# A nanobody against a DUF4258 domain-containing protein

This site on a DUF4258 domain-containing protein mixes aromatic and aliphatic side chains with basic residues and exposed backbone. A nanobody must cover the nonpolar surface while supplying partners for the polar groups it shields from water. Every structure and outcome here is a computed prediction, and none comes from an experiment.

Target: MELTIENLRTLASSGQIFLTAHSQARLYERGILLADIRQAIQSGKIIEYRPEDYRCPSCLVLGVNLAGRWLHVVCGIHEDALWIITAYWPDLDHWNATYTERKKKGE

Starting nanobody: QLQLVESGGGLVQAGGSLRLSCTASGSINSMGWFRQGPGKEREFVAVIMWAGGLTYYVDSVKGRFTISRDNAKNTLYLQMNSLKSEDTAVYYCAALTVRGGNQFQYWGKGTRVTVSS

Predicted complex (target, then binder):
Amino acid sequence: MELTIENLRTLASSGQIFLTAHSQARLYERGILLADIRQAIQSGKIIEYRPEDYRCPSCLVLGVNLAGRWLHVVCGIHEDALWIITAYWPDLDHWNATYTERKKKGE
Amino acid sequence: QLQLVESGGGLVQAGGSLRLSCTASGSINSMGWFRQGPGKEREFVAVIMWAGGLTYYVDSVKGRFTISRDNAKNTLYLQMNSLKSEDTAVYYCAALTVRGGNQFQYWGKGTRVTVSS
């Protein structure tokens, strides 16, 4: 299954979402629920493809949860399943005003 | 002290159209529309990023609703076409300022939309 926003939405709505124990702990610390991730993928758009060096390509999704909070989700598709690598609430220290481009170091 | 003033709500027949407006009194990072139907929690409808014009919609309104803005008037619009009874709700304008982080902090009082069959 190719890494597209359409496929991500399909898997998020109808499939099992997978996390590692490390990812789950980080999401818990950040107060990010699985529902937030589903909502962000459903509402969202791929803003970056990442050449990640593990098992499959990954991407960065920018979306919004139902409380109106912007969320970044780093995820991939492996064996036709959705894997969440990480997620976080973006901030303006590291991202431009639209959360679509990283700020340069020393900005 | 960002102020948001909505307008454009009303009673409309199913299949009809309405256009909501919201004027803001300050600097904006993004603006959006939320709605709260009878007995339901407030839900996201659509949002637009002010700087780049990127838009996002909840699936239930894609293809029927269009969010837009007029930078010169600092005004947000929601064009609602092919309205259905489930679109009945109080519609709220919301804004995120450049200082507000990633969470909508400013809300209008709402404008009621009633879709009759």

Numbering is sequential along each chain and follows no antibody scheme. Residues belong to the binder unless marked as the target's. Each candidate is built on, and compared with, the incumbent, the best design so far.

## G101→D

G101→D ranks higher than the starting design and becomes the incumbent. Glycine makes a backbone hydrogen bond to target Y99, whereas aspartate only grazes target L92 and Y99. These contacts do not explain the gain, though replacing a flexible glycine may steady the loop.

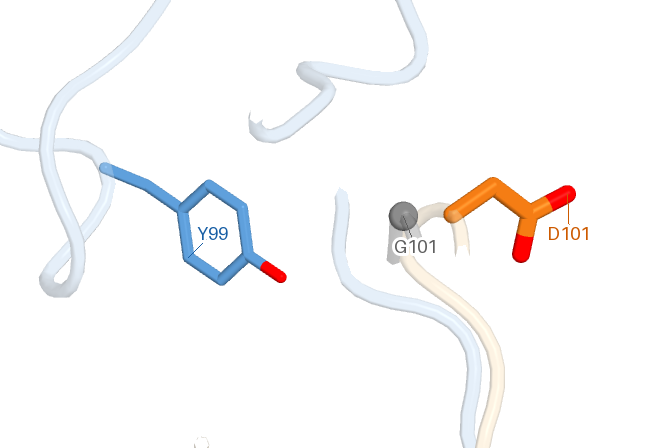
G101→D beside target Y99, with the old residue gray, the new one orange and the target blue. Each close-up shows one of several predicted models, with close polar atoms joined by dashes; a bond that most other predictions lack is treated as absent in the text.

## I28→T/M49→Q/V98→N/N102→P

I28→T/M49→Q/V98→N/N102→P scores far below the incumbent and cannot be placed reliably. I28 and V98 contribute little contact, but M49 lies against target W70, T98 and Y99, and N102 hydrogen-bonds to target R69 and the backbone of W70 and P90. Proline lacks both the side-chain amide and a backbone NH, making it a plausible but unproven cause.

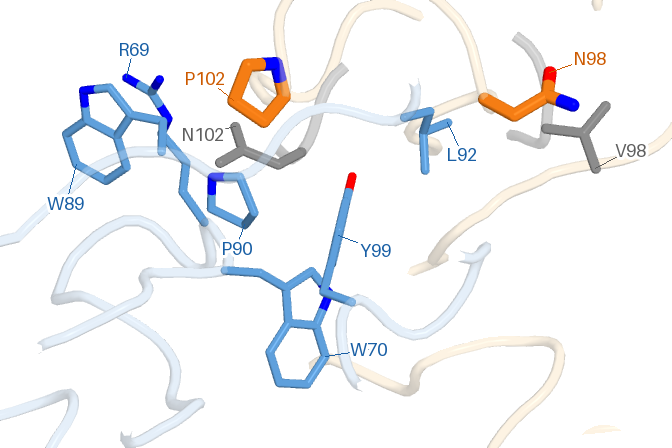
N102→P and V98→N with target R69, W70, P90 and L92.

## M49→Y

With M49→Y, the nanobody is much less likely to bind, by the model. No dependable complex emerges. Methionine can bend to fit target W70, T98 and Y99, where a rigid, bulky ring may find no room.

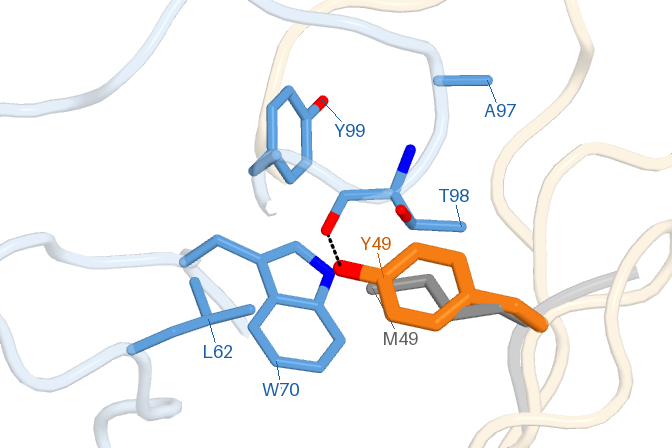
M49→Y with target W70, T98 and Y99.

## N29→Y/M49→Q/L96→V/N102→S

N29→Y/M49→Q/L96→V/N102→S ranks far lower, and its placement is uncertain. N29 and L96 touch the target only lightly. Glutamine makes position 49 more polar, and serine may be too short to reach all the partners of N102, but the effects cannot be separated.

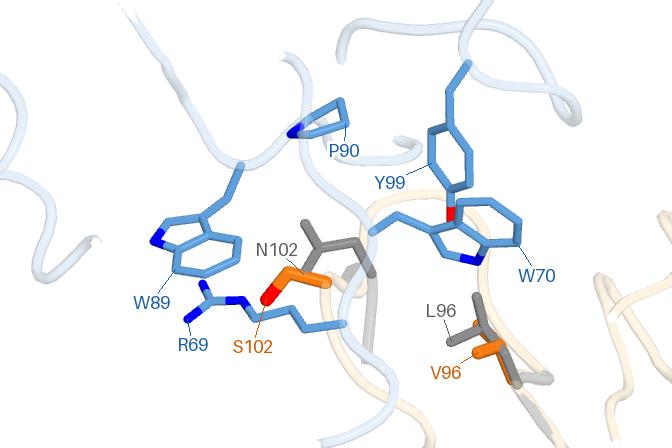
N102→S and L96→V, laid onto the earlier pose, with target R69, W70 and Y99.

## M49→A/Y56→L/G100→M/F104→H

M49→A/Y56→L/G100→M/F104→H greatly underperforms in silico, with no convincing binding mode. In the incumbent, Y56 covers target G44, K45, L62 and W70, F104 rests on target G68 with a backbone hydrogen bond, and G100 brushes target L92. Shrinking both M49 and Y56 probably sacrifices packing around the tryptophan.

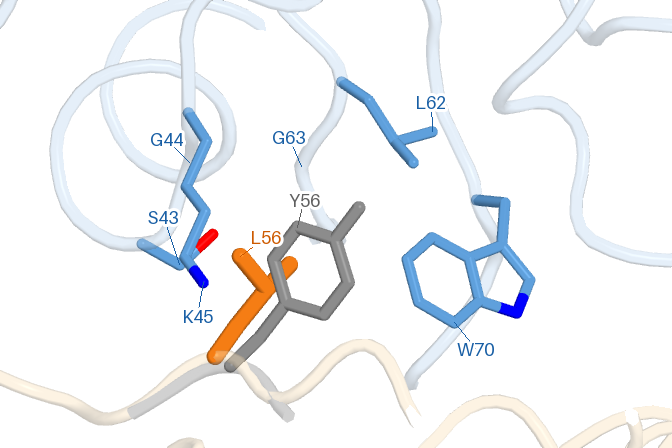
Y56→L with target G44, K45, L62 and W70.

## N29→D/A51→I/D101→N/N102→P

N29→D/A51→I/D101→N/N102→P falls far below the incumbent and yields no trustworthy structure. N29, A51 and D101 make only glancing contacts with the target loop around T98 and Y99. Suspicion again falls on the loss of N102's hydrogen bonds, although the other replacements may contribute.

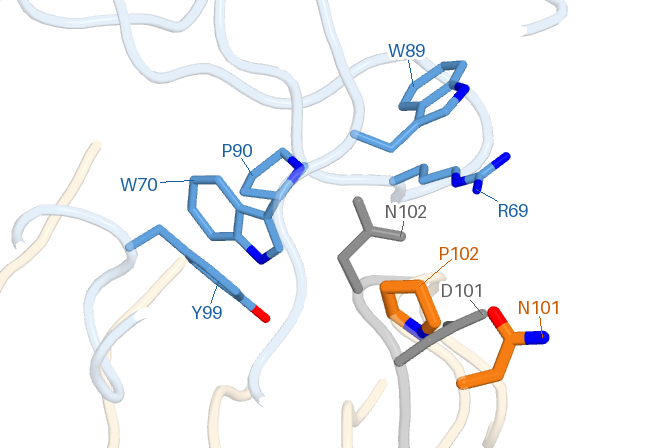
N102→P and D101→N, laid onto the earlier pose, with target R69, W70, P90 and Y99.

## N29→P

N29→P alone ranks far lower and leaves the complex unresolved. The asparagine merely skims target A97 and Y99, too little contact to explain the drop. Proline may instead distort the binder's own loop.

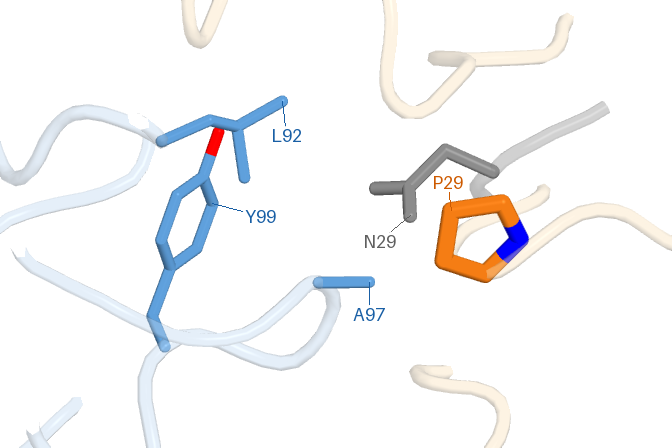
N29→P with target L92, A97 and Y99.

## V47→H/A51→V/F104→L

The model finds V47→H/A51→V/F104→L much less likely to bind and cannot position it with confidence. V47 sits against target W70, where a larger, polar histidine may fit poorly. Losing the F104 ring over target G68 could also matter, as could enlarging A51 beside target T98.

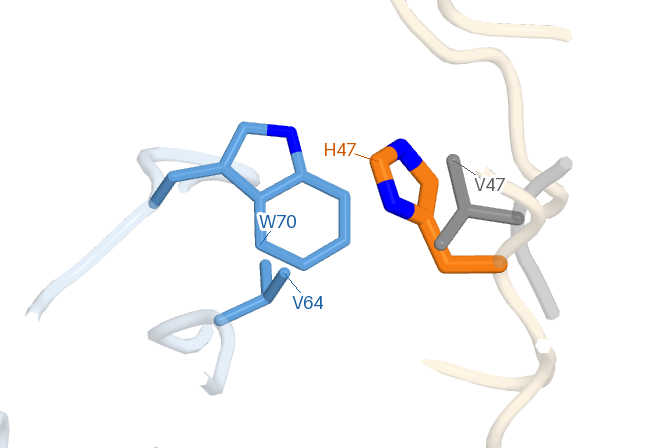
V47→H with target V64 and W70.

## Y56→N

Y56→N scores below the incumbent, though less drastically than the preceding candidate. Its bound geometry is uncertain. A small amide presumably cannot replace the broad face that tyrosine lays across target G44, K45, L62 and W70.

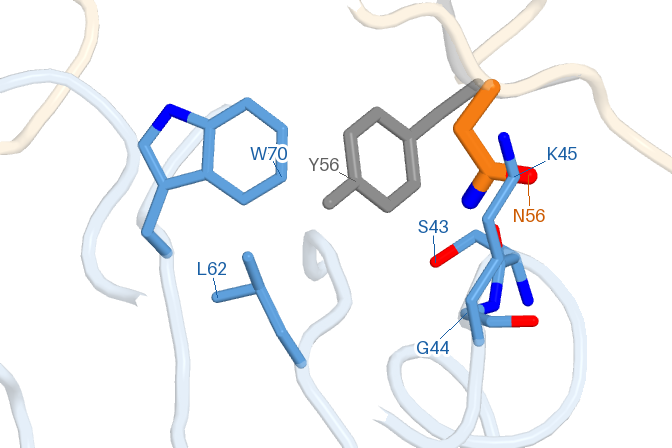
Y56→N, laid onto the earlier pose, with target G44, K45, L62 and W70.

## L96→Q/V98→S/Q103→R

L96→Q/V98→S/Q103→R outperforms the incumbent in silico, and all three replacements join D101. Where leucine only grazes target W70 and Y99, Q96 hydrogen-bonds to both. Those aromatic residues carry polar groups, which suit an amide able to donate and accept. S98 keeps a light touch on target L92, and R103 lies against target R69 as glutamine does, despite the like charges.

Elsewhere, N102 gains packing on target W70, while F44 leaves target S43 and F104 loses its backbone bond to target G68. Q96 offers the likeliest explanation for the gain, but it is not introduced alone.

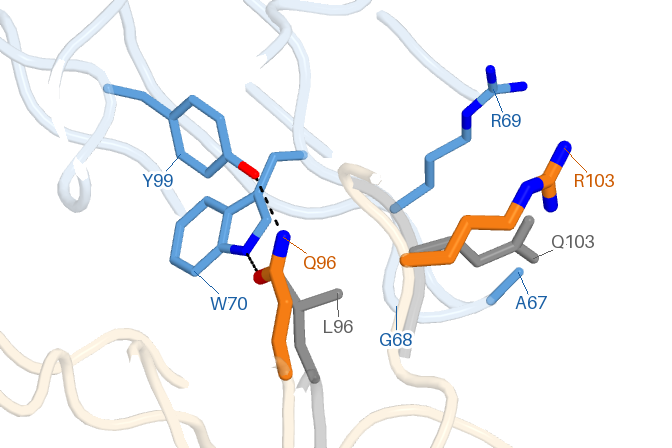
Q103→R and L96→Q with target R69, W70 and Y99.

## M49→V

M49→V ranks far below the new incumbent, with no reliable placement. Short, branched valine probably cannot follow methionine to target W70 and T98. Since tyrosine also fares poorly, shape seems to matter here beyond hydrophobicity.

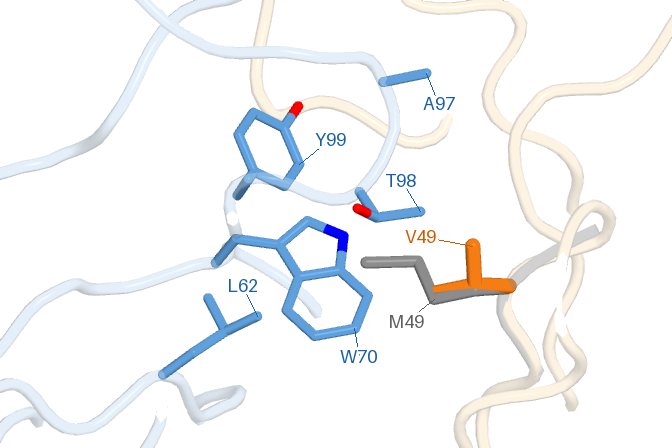
M49→V, laid onto the earlier pose, with target W70 and T98.

## I28→V/A51→S/L54→S/R99→K

I28→V/A51→S/L54→S/R99→K scores far above the incumbent and takes its place. Position 28 still has no steady target contact, S51 and K99 keep faint contacts with target T98 and L92 respectively, and S54 newly brushes target K45. M49 regains its packing on target Y99. Such small shifts hardly explain so large a gain, and no single replacement can be credited.

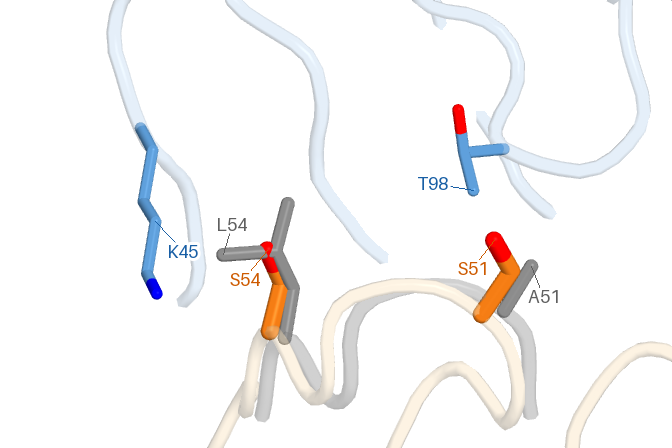
A51→S and L54→S with target K45 and T98.

## M49→Q/S54→L/Q96→E/N102→T

M49→Q/S54→L/Q96→E/N102→T is far less likely to bind, by the model. T102 keeps the bond to target R69 and the backbone pairing with target W70, but loses asparagine's additional bonds to the target backbone at W70 and P90. E96 bonds to target Y99 but no longer to W70. Q49 trades packing on target Y99 for a bond to the target T98 backbone, and L54 loses touch with target K45.

F44 also shifts from target L66 to S43. New contacts from N29 and S30 apparently do not compensate for the thinner network around the tryptophan.

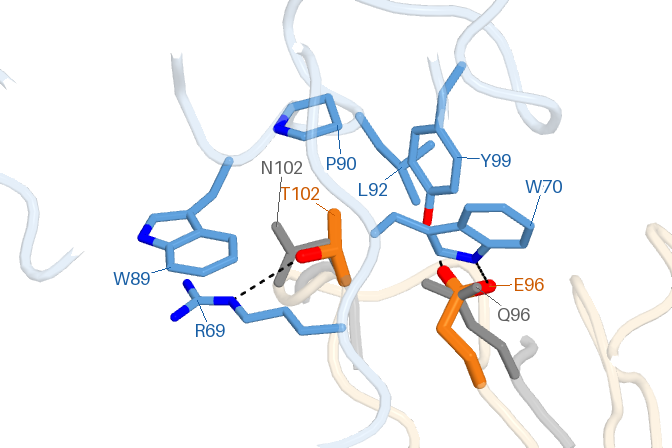
N102→T and Q96→E with target R69, W70, P90 and Y99.

## V28→H/S98→I/N102→R

V28→H/S98→I/N102→R underperforms severely in silico, and its orientation is uncertain. V28 and S98 are peripheral to the interface. The likelier problem is exchanging the compact amide of N102 for a long cation beside target R69.

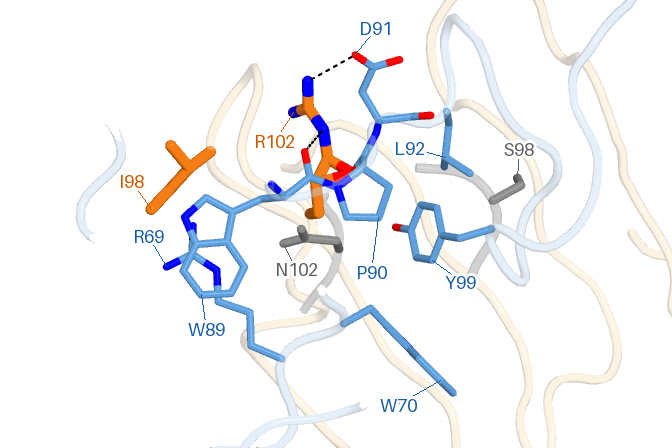
N102→R and S98→I with target R69, W70, P90 and L92.

## Q96→D

Q96→D ranks far lower. The hydrogen bonds to target W70 and Y99 both give way to marginal contact. Aspartate is shorter than glutamine and cannot donate through its side chain, so it probably falls short and leaves a charge poorly satisfied.

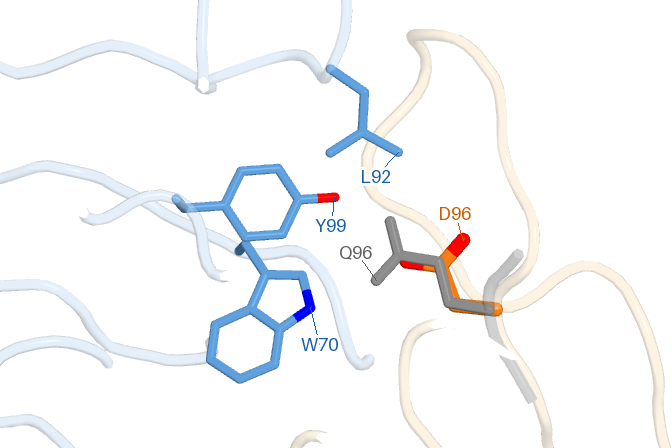
Q96→D with target W70, L92 and Y99.

## Q96→E/K99→R/N102→R

Q96→E/K99→R/N102→R scores far below the incumbent. E96 bonds to target W70 but not Y99, again keeping only part of glutamine's bridge. R102 gives up target R69, W70 and P90, instead packing against target L92 and Y99 and bonding to Y99 and the A97 backbone. R99 has no steady contact, and M49 loses target Y99. The new bonds, including one from N29 to target A97, seem a poor substitute for the original network.

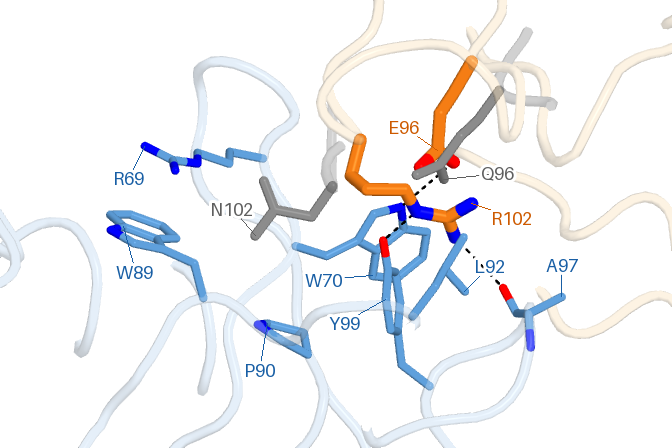
N102→R and Q96→E with target R69, W70, A97 and Y99.

## The resulting nanobody

The best design carries I28→V/A51→S/L54→S/L96→Q/V98→S/R99→K/G101→D/Q103→R. It ranks far above the start, with a confidently predicted interface.

Final sequence: QLQLVESGGGLVQAGGSLRLSCTASGSVNSMGWFRQGPGKEREFVAVIMWSGGSTYYVDSVKGRFTISRDNAKNTLYLQMNSLKSEDTAVYYCAAQTSKGDNRFQYWGKGTRVTVSS

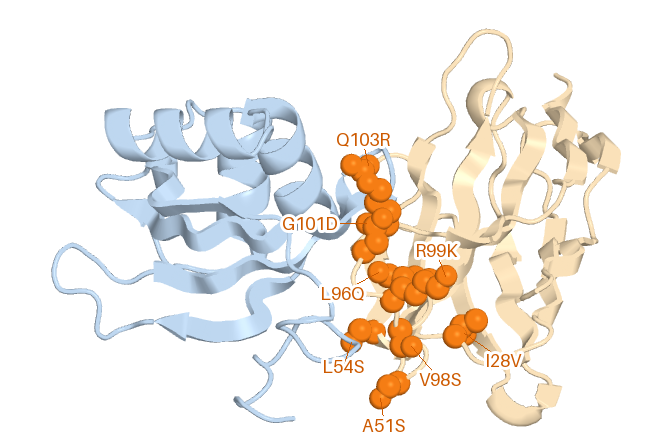
The final complex, with the target pale blue, the binder pale orange and side chains that differ from the start as orange spheres.

## What this target wants

The predictions favor a binder that surrounds target W70 with both packing and neutral hydrogen-bonding groups. The packing comes from a compact valine at 47, a flexible methionine at 49 and an aromatic ring at 56, with F34, F44 and F104 covering the neighboring target residues V64, L66 and G68. Glutamine at 96 bridges target W70 and Y99, while asparagine at 102 engages target R69 and the backbone of W70 and P90. Every candidate that replaces N102 ranks far lower, though each also carries other replacements.

Single replacements argue against a bulky ring or short branch at 49, a small polar residue at 56, aspartate at 96 and proline at 29. The rim offers more freedom: the predictions favor aspartate at 101 and, in combination with other changes, serines at 51, 54 and 98.